# Editing a minibinder against a methylated-DNA--[protein]-cysteine S-methyltransferase

The surface covered by this 83-residue minibinder had two parts: a strand and loop near the target's N-terminus, and a helix and tail at its C-terminus. The target was the methylated-DNA--[protein]-cysteine S-methyltransferase of Candidatus Vondammii sp. HM_W22, or possibly one domain of it. All structures and outcomes were computed, and none was measured experimentally.

Target: MSYQAVIHSPIGPLGIITDGDKLYSIDFLPAGTKLQSATDAGTAQVTEELRNYFKHADWHFSLSLRPKGTAFQLSVWQQLRQIPIGEVRSYGQIAKALGTGPRAVGNACRNNPLPIVVPCHRVVAATGPGGYDGQTGGRNMEIKGWLLAHEGVNL

Starting binder: MLSPKQAKRLERRLVRRYAKYFPGASKEIAREYFERRFAQKNLSRNKVLKYVSQFLFDRLSDLEAYEKFRKEMYRIVDEEFSR

Folding the sequences together gives this model.
């Protein structure tokens, strides 16, 4: 699939795909990826709201979302959307709310197609930040730390 | 967490590095930005990196230049936290 926009951000280039006017995916892209302007109004709205989020951590996204996933994944991602900015939940807390185990929640978080907007970065291990995108270190953990620090959470 | 002395040294190092890359840029703008933010208690590595990246992002629209300068400044931050 081709990105309909690639935008610069403090956490690197972000690739945006929309389906009609609904947000379908956000991807963290390698440094050096060429930027690409939005080609339609729906994508332009997504890019503008992401830019506003990076300027103002308390930005409330006003976007229509179309994440693709299993019924279980969708249920986890809906729980993530309930976590207010500046707060975190443990994997265990989410698991308890859904009647499942924390590893299943972690797997669903790892497969989140809409990071930032669906705030999987706000889910942490009981003893620290946990992983991000299946990693406990490296660039993906730097992104998680950045997002949390931006939102006023100091881990 | 950085001690007050470590935070002041880091501020000076980051300001000097920014001024080296942008000889026409105001050293005072960088000093004011980092001085105000590094005066906080409990400066974690993640908070310091967020401040550095935000400063550069607000001022550098070129992705390649941003990433190069961010990596250099992140290295300075990591050196300070490893002391």
């Amino acid at each position: 699939m081709s990105y309909q926009a690639v935008i610069h951000s403090p956490i690197g280039p972000l690739g945006i795909i929309t389906d009609g006017d609904k947000l379908y995916s956000i991807d963290f892209l390698p440094a050096g990826t060429k930027l690409q302007s939005a080609t339609d109004a729906g994508t332009a709205q997504v890019t503008e709201e992401l830019r506003n989020y990076f300027k103002h951590a308390d930005w409330h996204f006003s976007l229509s979302l179309r994440p693709k996933g299993t019924a279980f994944q969708l249920s986890v991602w809906q729980q993530l959307r309930q976590i207010p900015i500046g707060e975190v939940r443990s994997y265990g807390q989410i698991a308890k709310a859904l009647g499942t185990g924390p590893r299943a929640v972690g797997n669903a978080c790892r497969n989140n197609p809409l990071p930032i907007v669906v705030p999987c970065h706000r889910v942490v291990a009981a003893t620290g930040p946990g992983g991000y995108d299946g990693q406990t270190g490296g660039r993906n953990m730097e992104i998680k730390g950045w997002l949390l620090a931006h939102e006023g959470v100091n881990l | 967490m950085l001690s007050p002395k470590q935070a002041k040294r880091l501020e000076r190092r980051l300001v000097r590095r920014y001024a080296k890359y942008f000889p026409g840029a105001s050293k005072e703008i960088a000093r004011e930005y980092f001085e105000r933010r590094f005066a906080q208690k409990n400066l974690s590595r993640n908070k310091v990196l967020k401040y550095v990246s935000q400063f550069l992002f607000d001022r550098l629209s070129d992705l390649e230049a941003y990433e190069k300068f961010r990596k250099e400044m992140y290295r300075i931050v990591d050196e300070e936290f490893s002391r």

The binder presented its third and fourth helices to this surface. Each round edited the template, meaning the best design so far.

## E67V

The binder's Glu67, in helix 4, rested against the target's Ala31. Replacing it with valine was predicted to be highly unfavorable. The variant could not be placed reliably on the target. A short, β-branched residue may have suited the helix poorly, but the old contact hardly explained so large a loss.

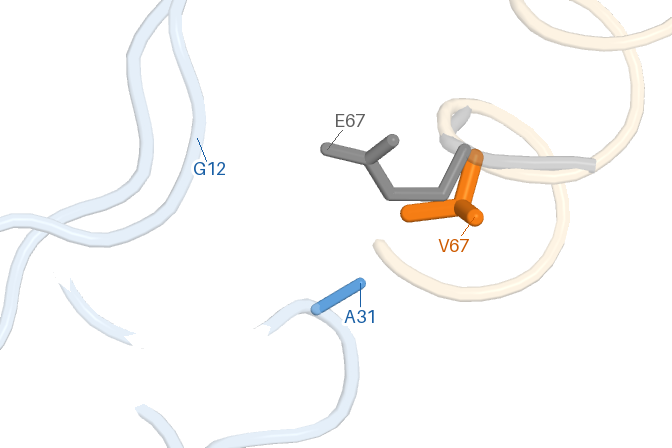
E67V laid onto the earlier pose near the target's Gly12 and Ala31, with the old side chain gray, the new one orange and target residues blue. In every panel, a dashed line is a polar contact in that particular model; the description keeps to bonds found in a majority of the models.

## L63H

Leu63, also in helix 4, lay against the target's His8 and Pro13. For predicted binding, L63H was beneficial, and it entered the template. Histidine kept the His8 contact and exchanged Pro13 for Leu35, while the binder's Gln54 gained a hydrogen bond to the backbone of the target's Phe54. A flat, polar ring may have fitted this partly polar patch better than leucine.

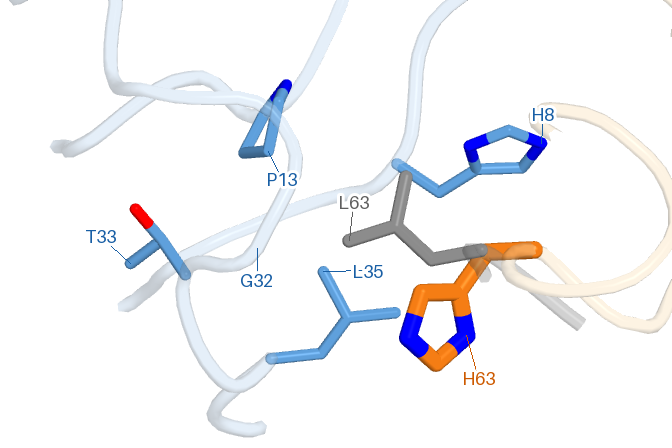
L63H with the target's His8, Pro13 and Leu35.

## S44N

The binder's loop residue Ser44 hydrogen-bonded to the target's Asn154. The S44N variant was predicted to bind about as well as the template and was not kept. Asparagine only grazed Asn154 and Leu155, suggesting that the hydrogen bond was dispensable here.

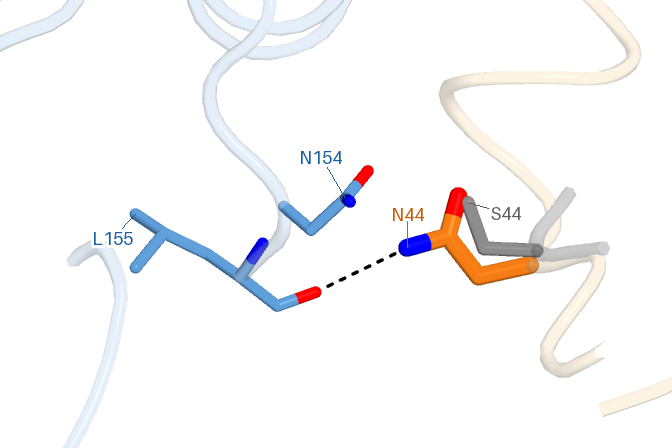
S44N beside the target's Asn154 and Leu155.

## N46R/L60M

Asn46, in helix 3, sat against the target's Gly145, and Leu60, in a loop, brushed the target's His8. Under N46R/L60M, the modelled interaction was strongly disfavored. Arginine kept the Gly145 contact and hydrogen-bonded to the backbones of Gly145 and Val153. The Met60 backbone bonded to His8, and the binder's Phe57 reached the target's Phe54, but Ser44 lost its bond to Asn154. The added contacts brought no net benefit, and neither edit could be blamed alone.

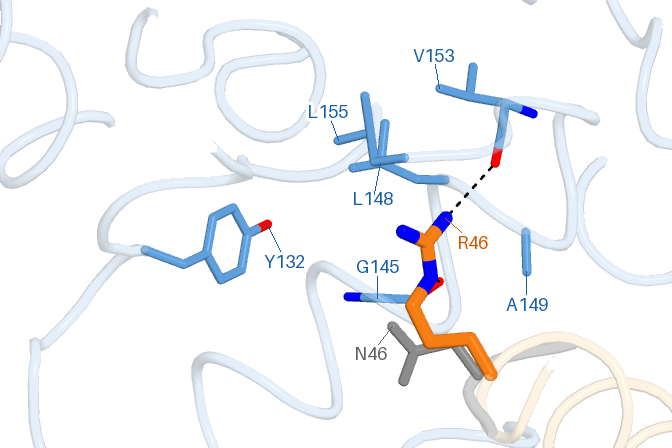
N46R near the target's Gly145, Ala149 and Val153.

## N46W

Tryptophan next replaced Asn46 opposite the target's Gly145. This edit was expected to weaken the complex. The indole spread across Met141, Glu142 and Gly145, and the bond from the binder's Ser44 to Asn154 again disappeared. Glycine lets a neighboring helix approach closely, so extra bulk here may have disturbed the fit.

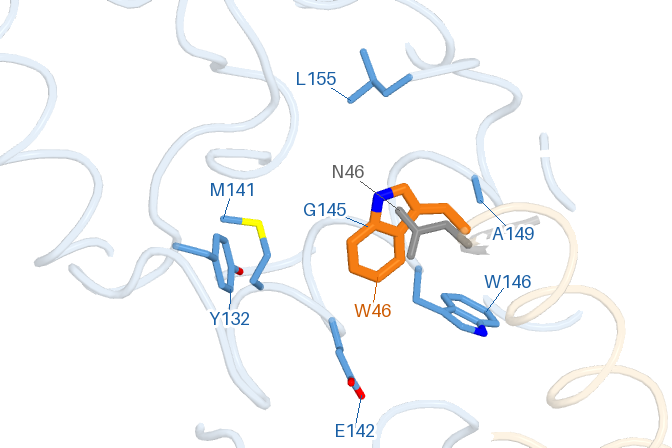
N46W with the target's Met141, Glu142 and Gly145.

## F57I

Phe57, in helix 3, covered the target's His8, Ser9 and Pro10. With F57I, predicted binding got much worse, and no dependable binding mode emerged. Aromatic rings stack well against proline and histidine, and isoleucine probably could not replace that flat face despite being hydrophobic.

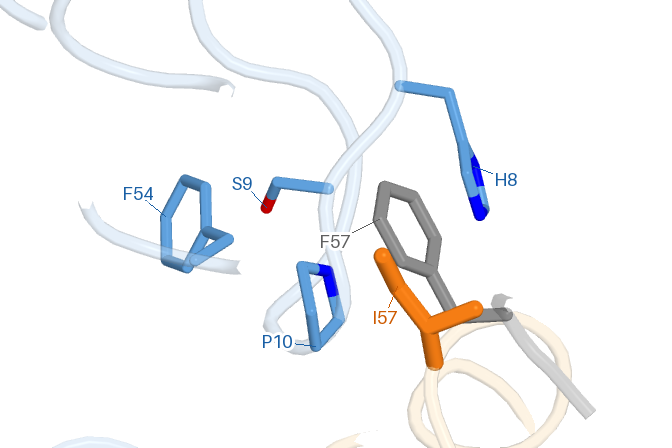
F57I with the target's His8, Ser9 and Pro10.

## L49V

Leu49, in helix 3, made only glancing contact with the target's Trp146. Valine here was computed to be favorable and was carried forward. Its own contact remained marginal, but the binder's Tyr74 now leaned on the target's Glu142. The smaller residue may have let the helices settle differently, an indirect effect.

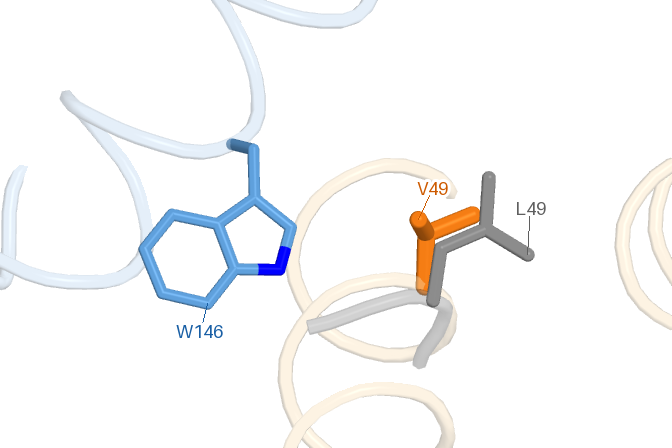
L49V beside the target's Trp146.

## K47A/F57G

Lys47, in helix 3, hydrogen-bonded to the backbone of the target's Ala149, while Phe57 covered the target's His8 through Pro10. For predicted binding, K47A/F57G was severely detrimental, leaving the binder's placement uncertain. Losing the ring and putting flexible glycine in a helix were plausible causes, although the lysine's contribution could not be separated.

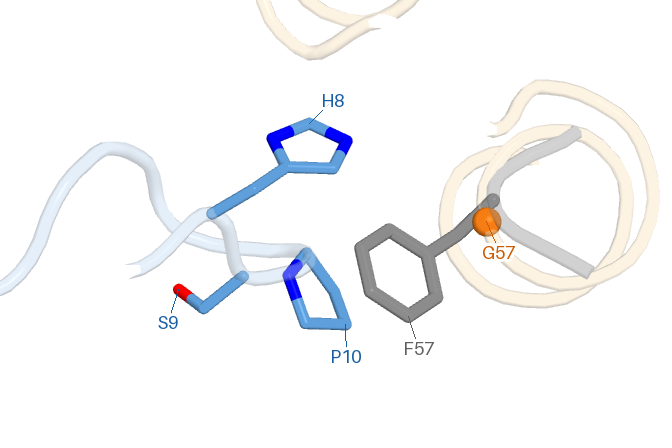
F57G laid onto the earlier pose by the target's His8, Ser9 and Pro10.

## K50H

Lys50, in helix 3, lay across the target's Trp146, Ala149 and His150 and hydrogen-bonded to His150. The K50H variant was modelled to bind about equally well, so the template kept lysine. Histidine reproduced these contacts, and the binder's Ser53 and Gln54 settled against Trp146. A permanent positive charge thus seemed unnecessary here.

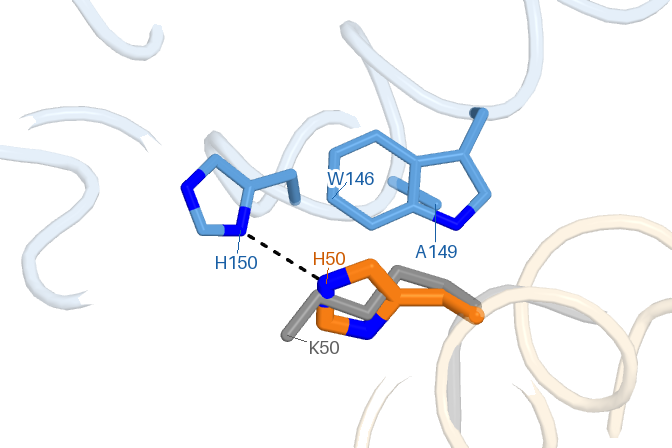
K50H with the target's Trp146, Ala149 and His150.

## Q54T

The binder's Gln54, in helix 3, lightly touched the target's Phe54, Trp146 and His150. Under Q54T, the predicted interaction was heavily disfavored, and the complex had no reliable arrangement. Such faint contacts did not account for the size of the effect.

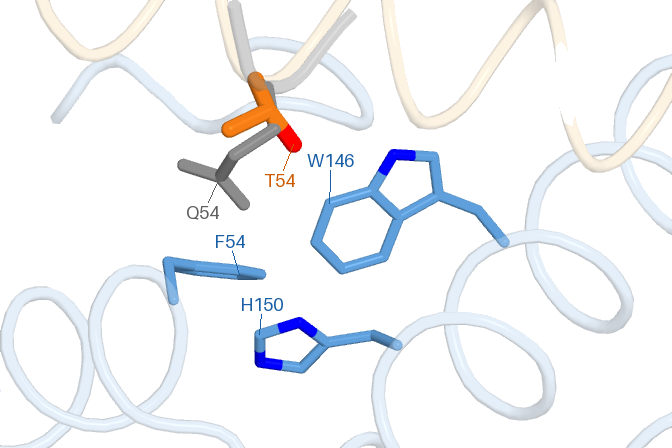
Q54T near the target's Phe54, Trp146 and His150.

## S3T

Ser3, in the binder's N-terminal loop, had no persistent contact with the target. S3T was expected to leave the complex essentially unchanged and was not adopted. Threonine made no lasting contact either, as suited a conservative edit away from the interface.

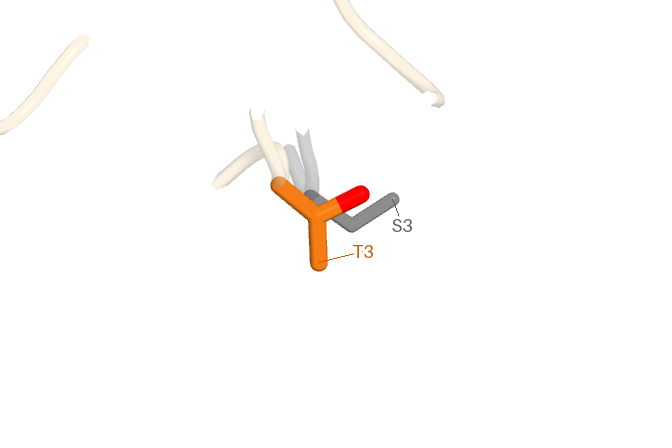
S3T, with no target residue close enough to draw.

## I29E/K50H

Ile29, in helix 2, did not engage the target, whereas Lys50 still met the target's Trp146, Ala149 and His150. With I29E/K50H, predicted binding got better, and both edits joined the template. His50 preserved the lysine's contacts, and Glu29 stayed off the interface. The backbone of the binder's Asn42 gained a hydrogen bond to the target's Asn154, and Gln54 rested against Trp146. Since K50H alone had been neutral, Glu29 may have helped through the binder's fold, either by itself or together with the histidine.

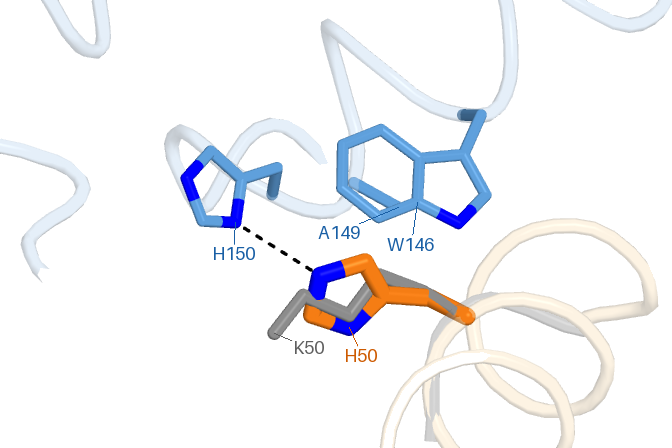
K50H with the target's Trp146, Ala149 and His150.

## Y21A/Q54T/I76L

Tyr21 in helix 1 and Ile76 in helix 4 had no regular target contacts, while Gln54 now lay against the target's Trp146. The combination was predicted to be favorable and became the template. Ala21 and Leu76 remained off the interface, and Thr54 only skimmed Trp146, so the contacts did not explain the gain. Q54T alone had fared very badly in an earlier template, suggesting that its effect depended on the surrounding sequence.

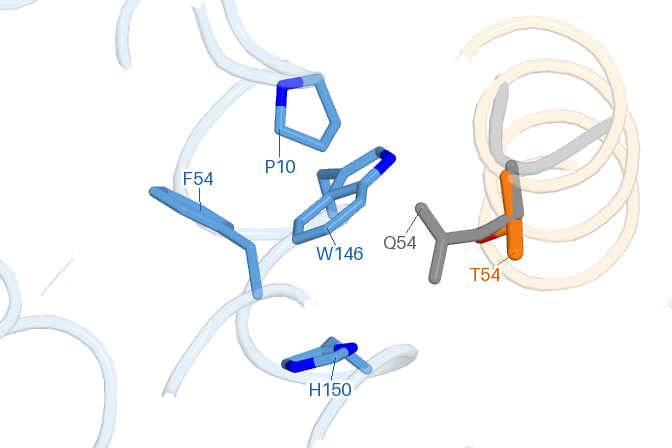
Q54T near the target's Pro10, Phe54, Trp146 and His150.

## N46K/E67D/R70K

Asn46 sat against the target's Gly145. In helix 4, Glu67 brushed the target's Ser9, Gly12, Pro13 and Ala31, and Arg70 grazed Pro10 through Gly12. For modelled binding, N46K/E67D/R70K was highly detrimental. Lys46 retained Gly145, Asp67 lightly touched His8 and Ala31, and Lys70 hydrogen-bonded to the Pro10 backbone. However, the binder's Asn42 and Ser44 both lost their bonds to Asn154. This echoed the earlier enlargements at position 46, without isolating that edit as the cause.

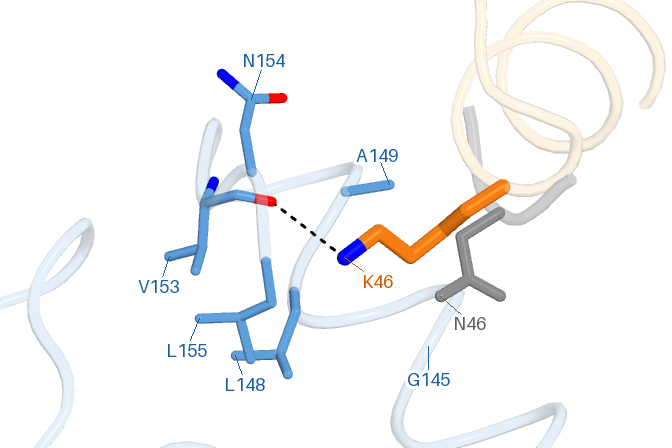
N46K near the target's Gly145, Ala149 and Asn154.

## H50Y/F57E

His50 contacted the target's Trp146, Ala149 and His150, hydrogen-bonding to the last, and Phe57 covered the target's His8 through Pro10. Compared with the template, H50Y/F57E was predicted to bind far worse. No convincing complex formed in the model. A carboxylate was probably a poor substitute for the ring over Pro10, though the larger tyrosine may also have contributed.

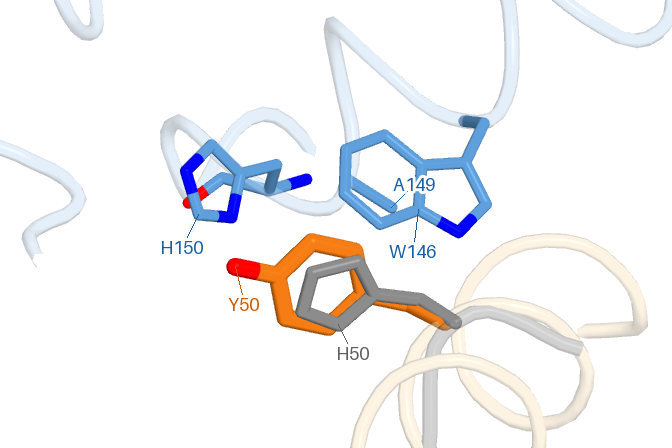
H50Y laid onto the earlier pose by the target's Trp146, Ala149 and His150.

## Y66R/Y74F

In helix 4, Tyr66 rested on the target's His8 and Pro10 and hydrogen-bonded to the Pro10 backbone, while Tyr74 met the target's Glu142. Under Y66R/Y74F, the computed interaction was strongly disfavored, with no trustworthy placement of the binder. Losing the ring at position 66 seemed the likelier cause, but the hydroxyl at 74 was removed simultaneously.

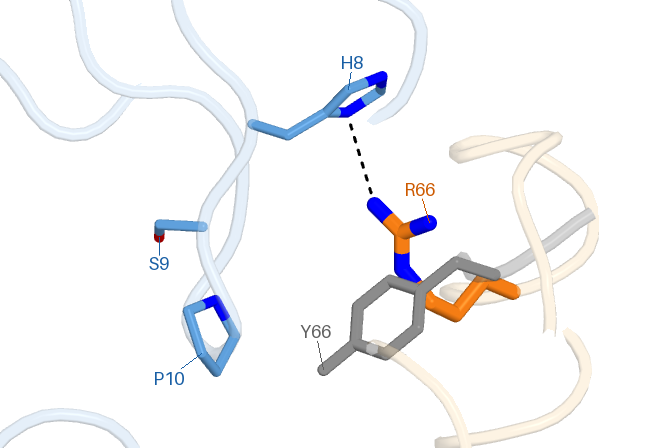
Y66R with the target's His8, Ser9 and Pro10.

## H50I

His50 bridged the target's Trp146, Ala149 and His150, with a hydrogen bond to His150. H50I was expected to weaken the complex greatly. Isoleucine still touched Trp146 and His150 but lost Ala149 and the hydrogen bond. The binder's Asn42 let go of Asn154, and Arg45 lost a salt bridge with the target's Glu142. Meanwhile, the binder's His63 and Glu67 bonded to the backbones of the target's Thr33 and Gly12, respectively, and Glu64 met Gly32. The binder apparently shifted without the polar anchor that lysine or histidine had supplied.

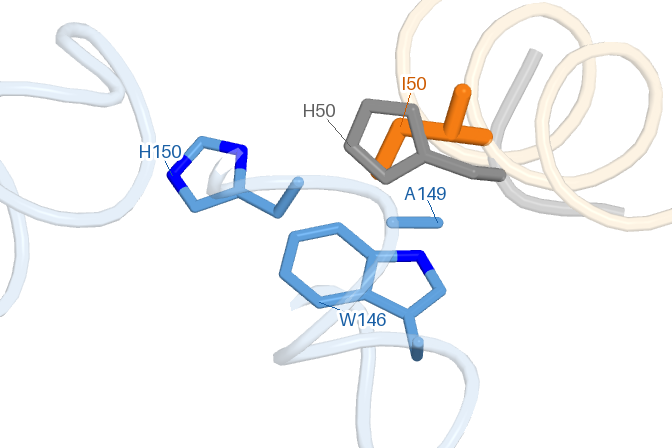
H50I with the target's Trp146, Ala149 and His150.

## E67K

Glu67 made only light contact with the target's Ser9, Gly12, Pro13 and Ala31. With E67K, predicted binding got much worse. Lysine skimmed Ala31 and Gly32, and the binder's His63 gained a hydrogen bond to the target's His8. These contacts did not explain the loss. Since valine also fared badly, as did aspartate in combination, glutamate's length and charge may both have mattered.

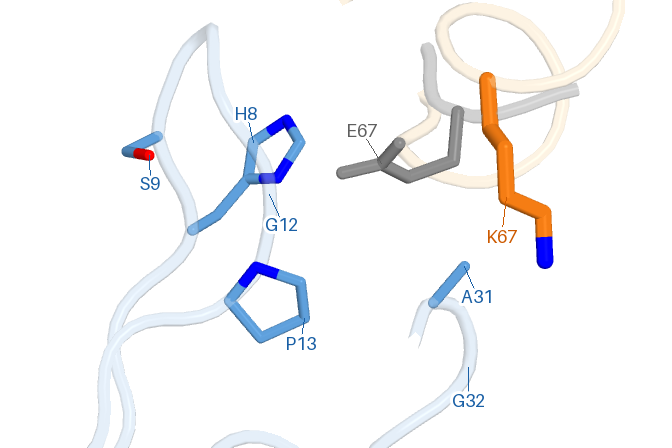
E67K near the target's Gly12, Pro13, Ala31 and Gly32.

## The final design

The best design came from round 13 and carried Y21A/I29E/L49V/K50H/Q54T/L63H/I76L. It was predicted to bind far better than the starting design, with a confidently modelled interface.

Final binder: MLSPKQAKRLERRLVRRYAKAFPGASKEEAREYFERRFAQKNLSRNKVVHYVSTFLFDRLSDHEAYEKFRKEMYRLVDEEFSR

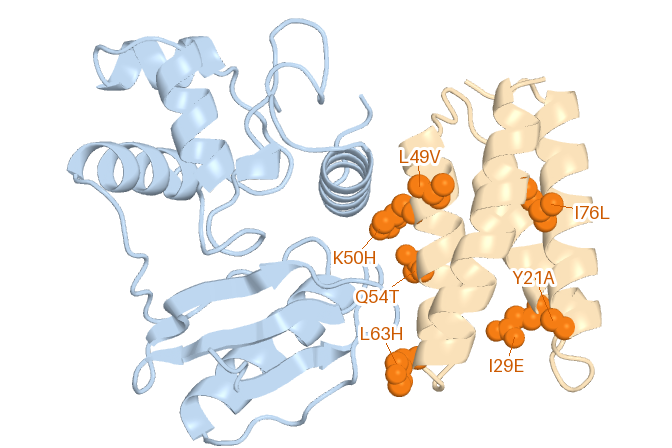
The final complex, with the target pale blue, the binder pale orange and side chains that differ from the start as orange spheres.

## What this target wants

Over the target's His8 to Pro10 segment, the predictions favored aromatic rings at binder positions 57 and 66, with Tyr66 also bonding to the Pro10 backbone. Histidine was preferred to leucine at 63, between the target's His8 and Leu35.

Against the target's C-terminal helix, they favored a hydrogen-bonding histidine or lysine at binder position 50, compact asparagine at 46 opposite Gly145, and valine over leucine at 49. The binder's Ser53 bonded to Trp146, Arg45 and Tyr74 engaged Glu142, and Asn42 and Ser44 held Asn154, although position 44 tolerated asparagine.

The predictions argued against removing the ring at 57, enlarging 46, putting isoleucine at 50 or replacing Glu67. Threonine at 54 was favored only in a later, combined variant, and extra contacts alone were no assurance of better predicted binding.